# Fitting a nanobody to a bacterial DUF2442 protein

A phenylalanine on a loop marked this site on a bacterial DUF2442 domain-containing protein, beside a hydrophobic strand and several acidic residues.

Target: MYWDVKTVKPLPDFRIYVEIEDGRKGIFDLKPYLDHGVFRELRDVHYFNRVGIVFGAITWPNEQDIAPETLLSEMLPVESTTPNPAPRCPPVMLTAEIVSARSSPAS

Starting nanobody: EVQLVESGGGLVQPGGSLTLSCAASGSISSFFLVAWYRQAPGKKRELVAGIYRKGRTGYMDSVKGRFTISRDNAKNSVYLQMNSLRAEDTAVYYCTAYNEPSLDYLSADYWGQGTLVTVSS

Here is the predicted structure of the unmutated complex.
């Protein structure tokens, strides 16, 4: 899909550098999410740095992941050829579902 | 040392079905992800389907509804059921495993030898 993540790099201060398949590049800041459920695990920098990609989505080893819509709407563009999305508050609607679906919570 | 051994490939007619198997020498349930890749001649490898440690599954768009990945922890194996096969599904299929998410979407830590699937009328 044109929104699939091609490359991810961990950066200092709980940020990630991201390249999208369609050529968009950006920096996504995880700090707004670090107090939410299973995303609290990302506060450990060694764990945060284990970020990767599965099926085009940003993912950590315990299956925390970022919804593509959240990634694209919240990342700050860098040398991108796509329109810059408007800055937003963290998407409250997706945090619990992302956490539930992408983490290892006891059910 | 992890070994992954694929089986079940073969020649099949369009519209037919095959089941691929992947047997692991280590515990299959300890991997973050076990996935099938395929590579057709002259094309790049593509991620086809995967099953996460916790049982969630994922599929590339062109195989959704036709392919089903499953895992049997007791047999230490992962299966790819392929239905409604098309000529475009002709490829070498590789079983792969990840200890962690990849920094790019086409890289796995362990690779099997591959099993050939040929869909031809």
């Amino acid at each position: 899909m044109y929104w699939d993540v091609k490359t991810v790099k961990p950066l200092p201060d709980f940020r990630i550098y991201v390249e999208i398949e369609d050529g968009r590049k950006g920096i996504f800041d995880l700090k707004p999410y670090l107090d939410h459920g299973v995303f609290r695990e990302l506060r450990d920098v060694h764990y945060f740095n284990r970020v990767g990609i599965v099926f085009g989505a940003i993912t950590w080893p315990n299956e925390q992941d970022i919804a593509p819509e959240t990634l694209l709407s919240e990342m700050l563009p860098v040398e991108s050829t796509t329109p810059n999305p408007a800055p937003r508050c963290p998407p409250v609607m997706l945090t619990a579902e992302i956490v539930s679906a992408r983490s290892s919570p006891a059910s | 040392e992890v070994q992954l051994v694929e089986s079940g490939g073969g020649l099949v007619q369009p519209g037919g079905s095959l089941t691929l198997s992947c047997a692991a020498s280590g515990s299959i349930s300890s991997f973050f992800l076990v996935a099938w890749y395929r590579q057709a001649p002259g094309k790049k490898r593509e991620l086809v389907a995967g099953i996460y440690r916790k049982g969630r599954t994922g599929y590339m768009d062109s195989v959704k509804g036709r392919f089903t990945i499953s895992r049997d922890n007791a047999k230490n194996s992962v299966y790819l059921q392929m239905n409604s096969l098309r000529a475009e599904d002709t490829a070498v299929y590789y079983c792969t495993a990840y200890n962690e998410p990849s920094l790019d979407y086409l890289s796995a830590d362990y690779w099997g030898q591959g099993t050939l699937v040929t869909v031809s009328s």

All structures and binding changes here were computed, not measured at the bench. Numbering is sequential along each chain, without an antibody scheme.

Initially, the binder's F32 and Y52 lay against target V54 and E63, while framework L47 met that phenylalanine, F55. In CDR3, E100 formed a salt bridge with target R50, and P101 rested against target W60 and P61. Each trial made swaps in the parent, the best design so far, and only improvements were carried forward.

## Trial 1: Y52F and S102G

By the model's account, Y52F with S102G likely left binding unchanged. In CDR2, Y52F kept the ring and removed its hydroxyl. In CDR3, S102 had bonded to target I53 through its backbone, which glycine could also offer, although the variant's pose was uncertain.

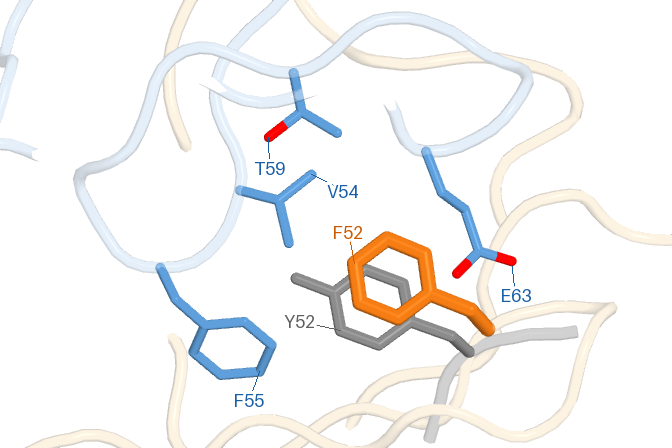
Y52F near target V54, F55 and E63, with the old side chain gray, the new one orange and target residues blue. In every panel, a dashed line is a polar contact in that particular model; some don't hold up in repeat predictions, and the text doesn't count them.

## Trial 2: Y52A and Y59W

Introduced into the parent, Y52A and Y59W produced a predicted loss in binding. Alanine removed the ring lying on target V54 and E63, while tryptophan enlarged a CDR2 residue that grazed F55. Lost packing is plausible, but no reliable pose emerged.

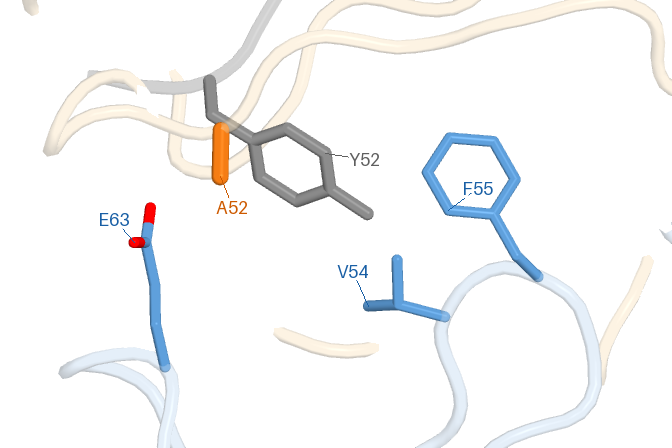
Y52A beside target V54, F55 and E63.

## Trial 3: L103S

The L103S variant had a predicted affinity similar to the parent's. This CDR3 leucine only brushed target V8 and its surroundings, as did serine, so there was probably little packing to lose. The pose shifted, and binder R56 gained a salt bridge to target E63, without net benefit.

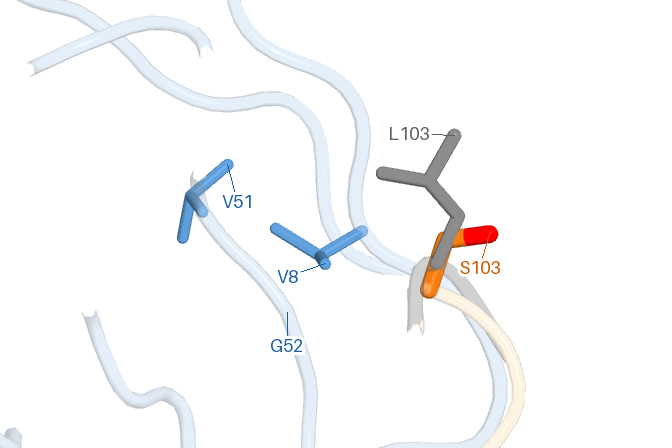
L103S near target V8, V51 and G52.

## Trial 4: Y52H and E100V

The model suggested that Y52H with E100V weakened binding. Histidine offered target V54 a smaller, more polar ring, and valine removed the charge paired with target R50. Either could have mattered; the variant could not be placed confidently.

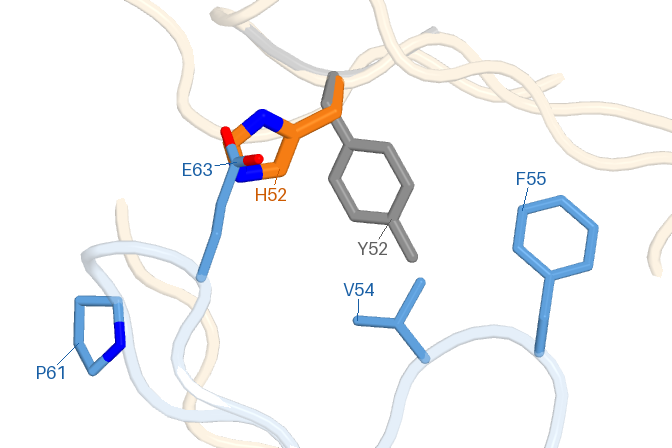
Y52H overlaid on the parent's pose, near target V54, F55 and E63.

## Trial 5: S102E and Y105N

Adding S102E and Y105N reduced predicted binding. Both CDR3 positions had contacted target I53. Losing the tyrosine ring or bringing another acid to this site may have hurt, but the new contacts were unresolved.

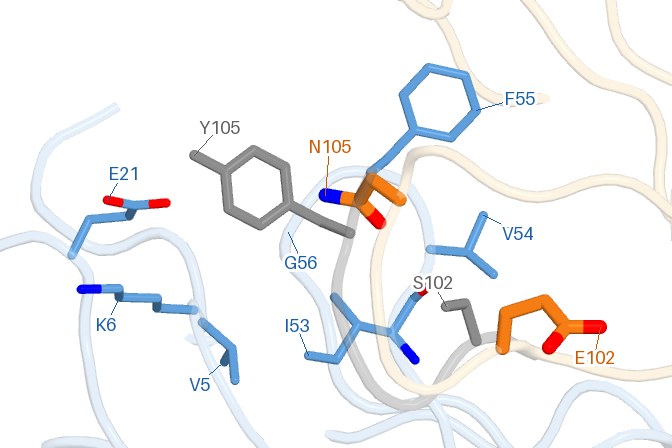
Y105N and S102E among target K6, E21, I53 and F55.

## Trial 6: S102Q

For S102Q, computed affinity stayed about level. That fits a position bonding to target I53 through its main chain, though the pose was too uncertain to confirm that the bond survived.

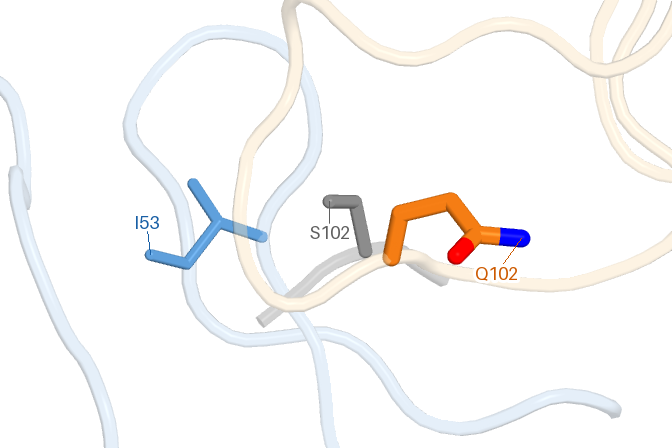
S102Q beside target I53.

## Trial 7: G58M and D104F

According to the model, G58M with D104F likely diminished binding. G58 in CDR2 had skimmed target F55, while D104 in CDR3 had no steady partner. Both became larger and hydrophobic, but without a dependable pose the loss went unexplained.

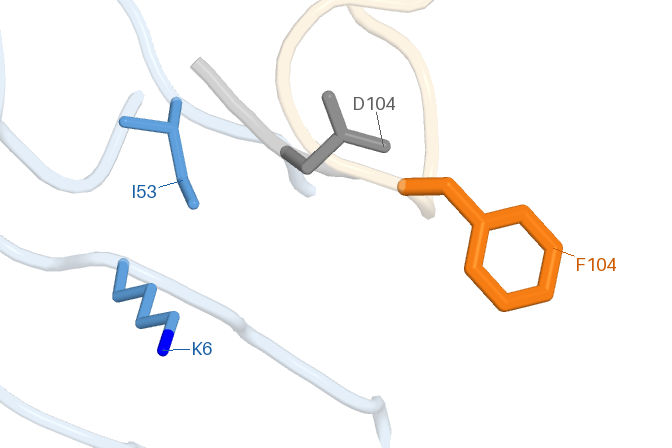
D104F overlaid on the parent's pose, near target K6 and I53.

## Trial 8: G58N and S102K

In the parent, G58N and S102K brought a predicted gain in binding, and both were kept. N58 packed against target F55, and K102 preserved the backbone bond to I53. The pose shifted, pairing binder R56 with target E63 and seating L103 on target V8. Added packing and positive charge may both have helped.

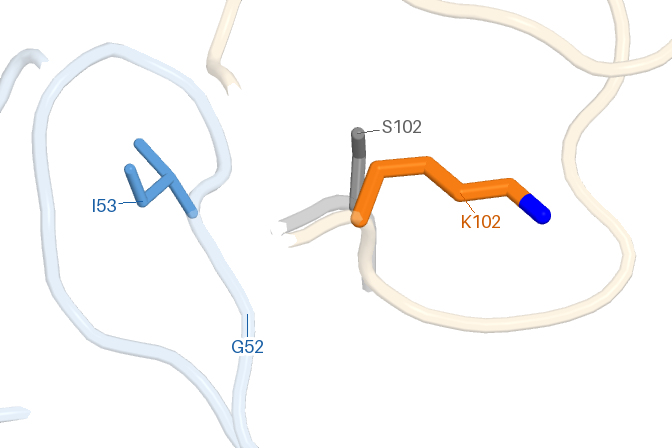
S102K beside target G52 and I53.

## Trial 9: Y52M and D104L

With Y52M and D104L, predicted affinity was far lower. A flexible chain replaced the ring on target V54 and E63, and leucine replaced an acid near the target's polar K6 and T7. Both seem poor matches, though no trustworthy pose was available to check.

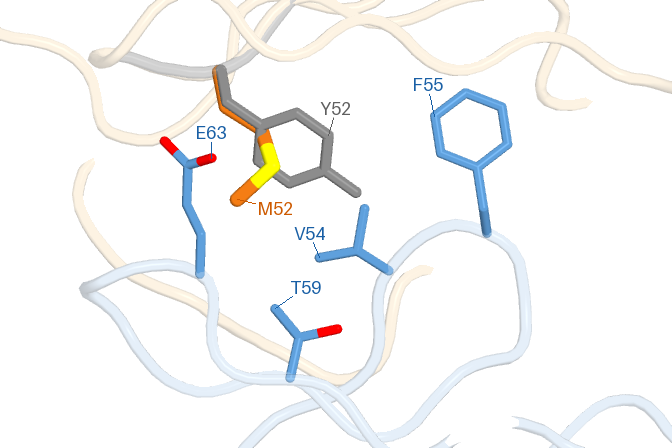
Y52M overlaid on the parent's pose, near target V54, F55 and E63.

## Trial 10: Y52N and E100Q

The model indicated weaker binding for Y52N with E100Q. The two amides could presumably replace neither the aromatic packing on target V54 nor the salt bridge to target R50. Their own contacts remained uncertain.

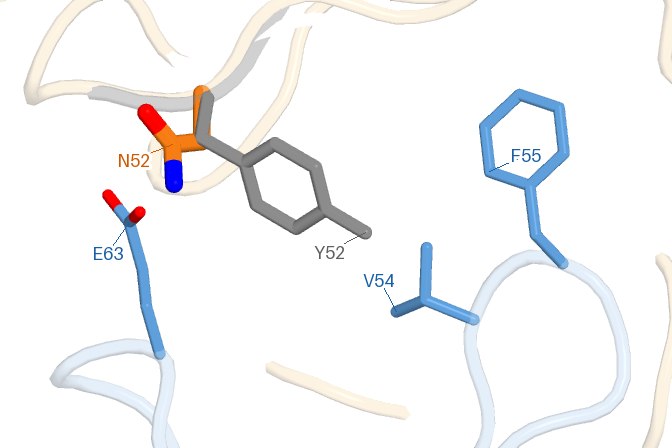
Y52N overlaid on the parent's pose, near target V54, F55 and E63.

## Trial 11: L103Q and Y105K

Introducing L103Q and Y105K strengthened predicted binding, giving a new parent. Q103 retained leucine's packing and backbone bond with target V8, and added a hydrogen bond to the V51 backbone. Y105 had packed against target K6, E21 and I53 and hydrogen-bonded to E21; lysine instead formed salt bridges with D4 and E21. Either polar match could explain the gain.

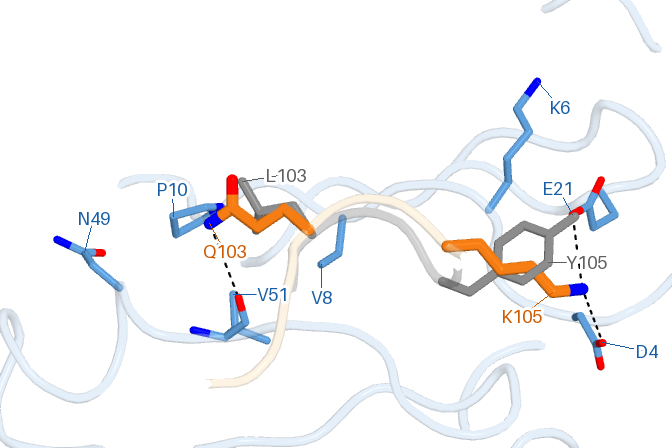
L103Q and Y105K near target D4, V8, E21 and V51, with the earlier binder overlaid on the variant's pose.

## Trial 12: Y52F and Y98D

The variant carrying Y52F and Y98D had higher predicted affinity and became the parent. F52 lay on target V54 and E63 as tyrosine had, suggesting the hydroxyl was dispensable. Position 98 in CDR3 had no steady contact before or after, so the contacts did not explain the gain.

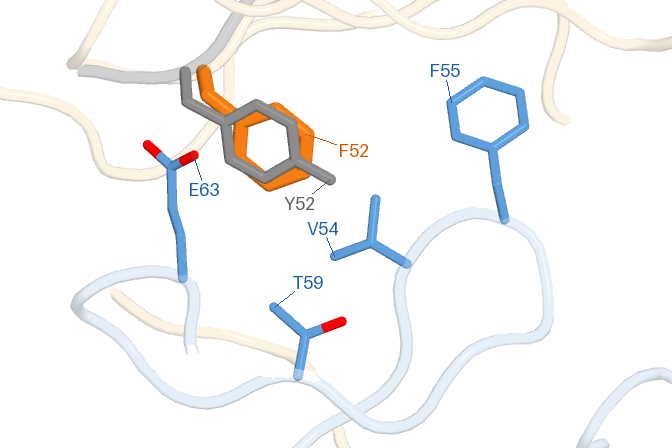
Y52F beside target V54, F55, T59 and E63.

## Trial 13: Y59W and K105R

Judging from the model, Y59W with K105R likely made no difference to binding. Tryptophan still only grazed target F55. Arginine kept lysine's backbone bond to target K6 and salt bridge to E21, and also reached D4, so either base seemed to suit these acids. The parent kept Y59 and K105.

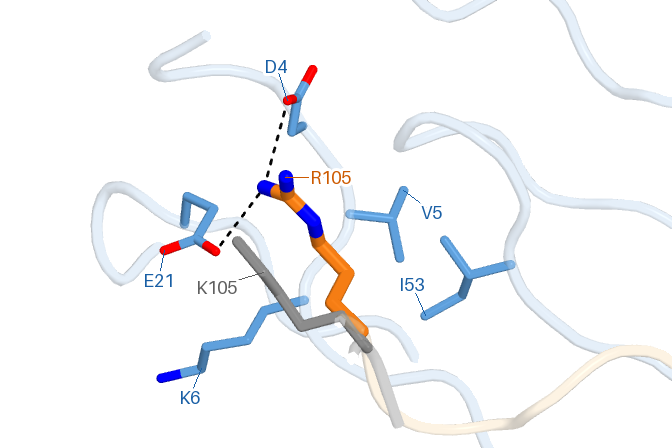
K105R among target D4, K6, E21 and I53.

## Trial 14: L33Y and D104K

Placed in the parent, L33Y and D104K produced no net change in modelled binding. In CDR1, tyrosine packed on target V54 as leucine had. K104 gave up aspartate's hydrogen bond to target T7 and merely brushed K6 and I53, suggesting that the bond was minor or its loss offset.

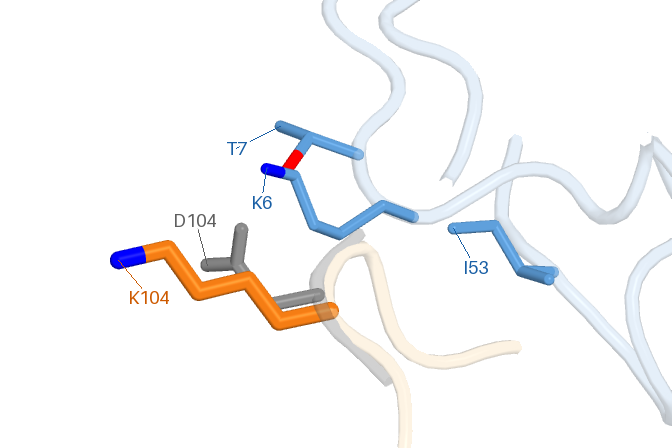
D104K near target K6, T7 and I53.

## Trial 15: L106G

For L106G, predicted affinity was far higher, and the swap was kept. Neither residue touched the target steadily, so direct contacts offered no explanation. Glycine may have let CDR3 adopt its bound shape more easily.

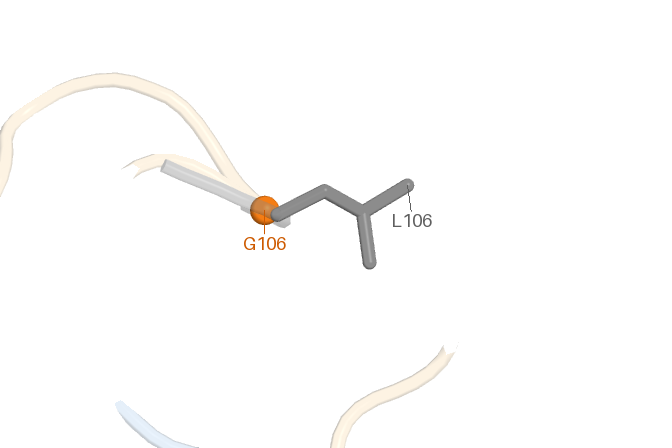
L106G, with the earlier binder overlaid on the variant's pose and no target residue close enough to draw.

## Trial 16: G50L

From what the model said, G50L likely impaired binding. In CDR2, leucine packed against target V54 and F55, where glycine had scarcely reached F55. Despite the extra contact, its bulk may have crowded an already fitted surface.

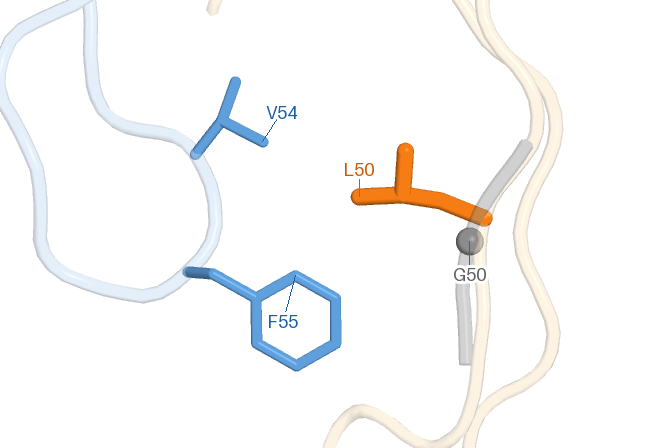
G50L beside target V54 and F55.

## Trial 17: K102N and Q103W

Together, K102N and Q103W caused a large predicted loss in binding. The backbone bonds to target I53 and V8 survived, and binder E100 gained packing on R50. However, W103 packed on target K9 and P10 instead of V8 and lost the bond to V51. That, or removing the charge at 102, may have been responsible.

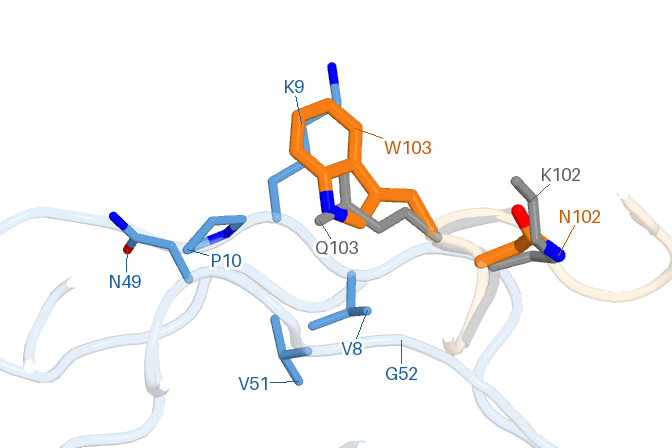
Q103W and K102N near target V8, K9, P10 and V51.

## Trial 18: Y59K and K102D

Computed affinity for Y59K with K102D was far below the parent's. K59 still skimmed target F55 and D102 kept the backbone bond to I53, but binder L33 and K54 lost their packing on target V54 and E63, respectively. Charge reversal at 102 may have unsettled the interface, though Y59K could have contributed.

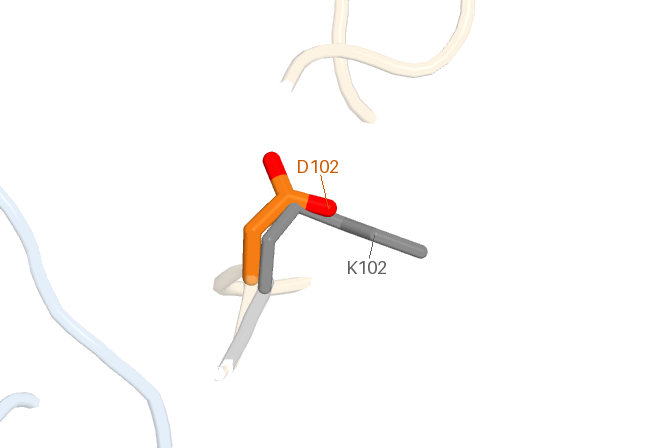
K102D, with no target residue close enough to draw.

## What this target wants

The best design came from trial 15 and was predicted to bind far better than the start. It carried Y52F, G58N, Y98D, S102K, L103Q, Y105K and L106G.

Final nanobody: EVQLVESGGGLVQPGGSLTLSCAASGSISSFFLVAWYRQAPGKKRELVAGIFRKGRTNYMDSVKGRFTISRDNAKNSVYLQMNSLRAEDTAVYYCTADNEPKQDKGSADYWGQGTLVTVSS

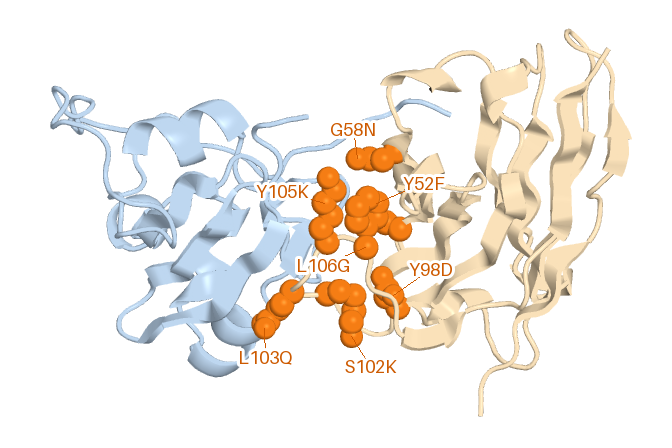
The final complex, with the target pale blue, the binder pale orange and side chains that differ from the start as orange spheres.

The predictions favored a CDR3 whose backbone at 102, 103 and 105 bonded to target I53, V8 and K6. Its preferred side chains were lysine at 102, glutamine at 103 reaching target V51, and a base at 105 facing D4 and E21, with E100 retained opposite R50. Glycine at 106 gave the only gain traceable to a single swap, despite making no steady contact.

Around target V54 and F55, they favored hydrophobic packing from binder F32, L33 and L47, a phenyl ring at 52, asparagine at 58 and glycine at 50, with binder K54 and R56 meeting target E63. They disfavored bulk at 50 and, less certainly because those swaps came in pairs, acids at 102, tryptophan at 103, neutralizing E100 and losing the six-membered ring at 52.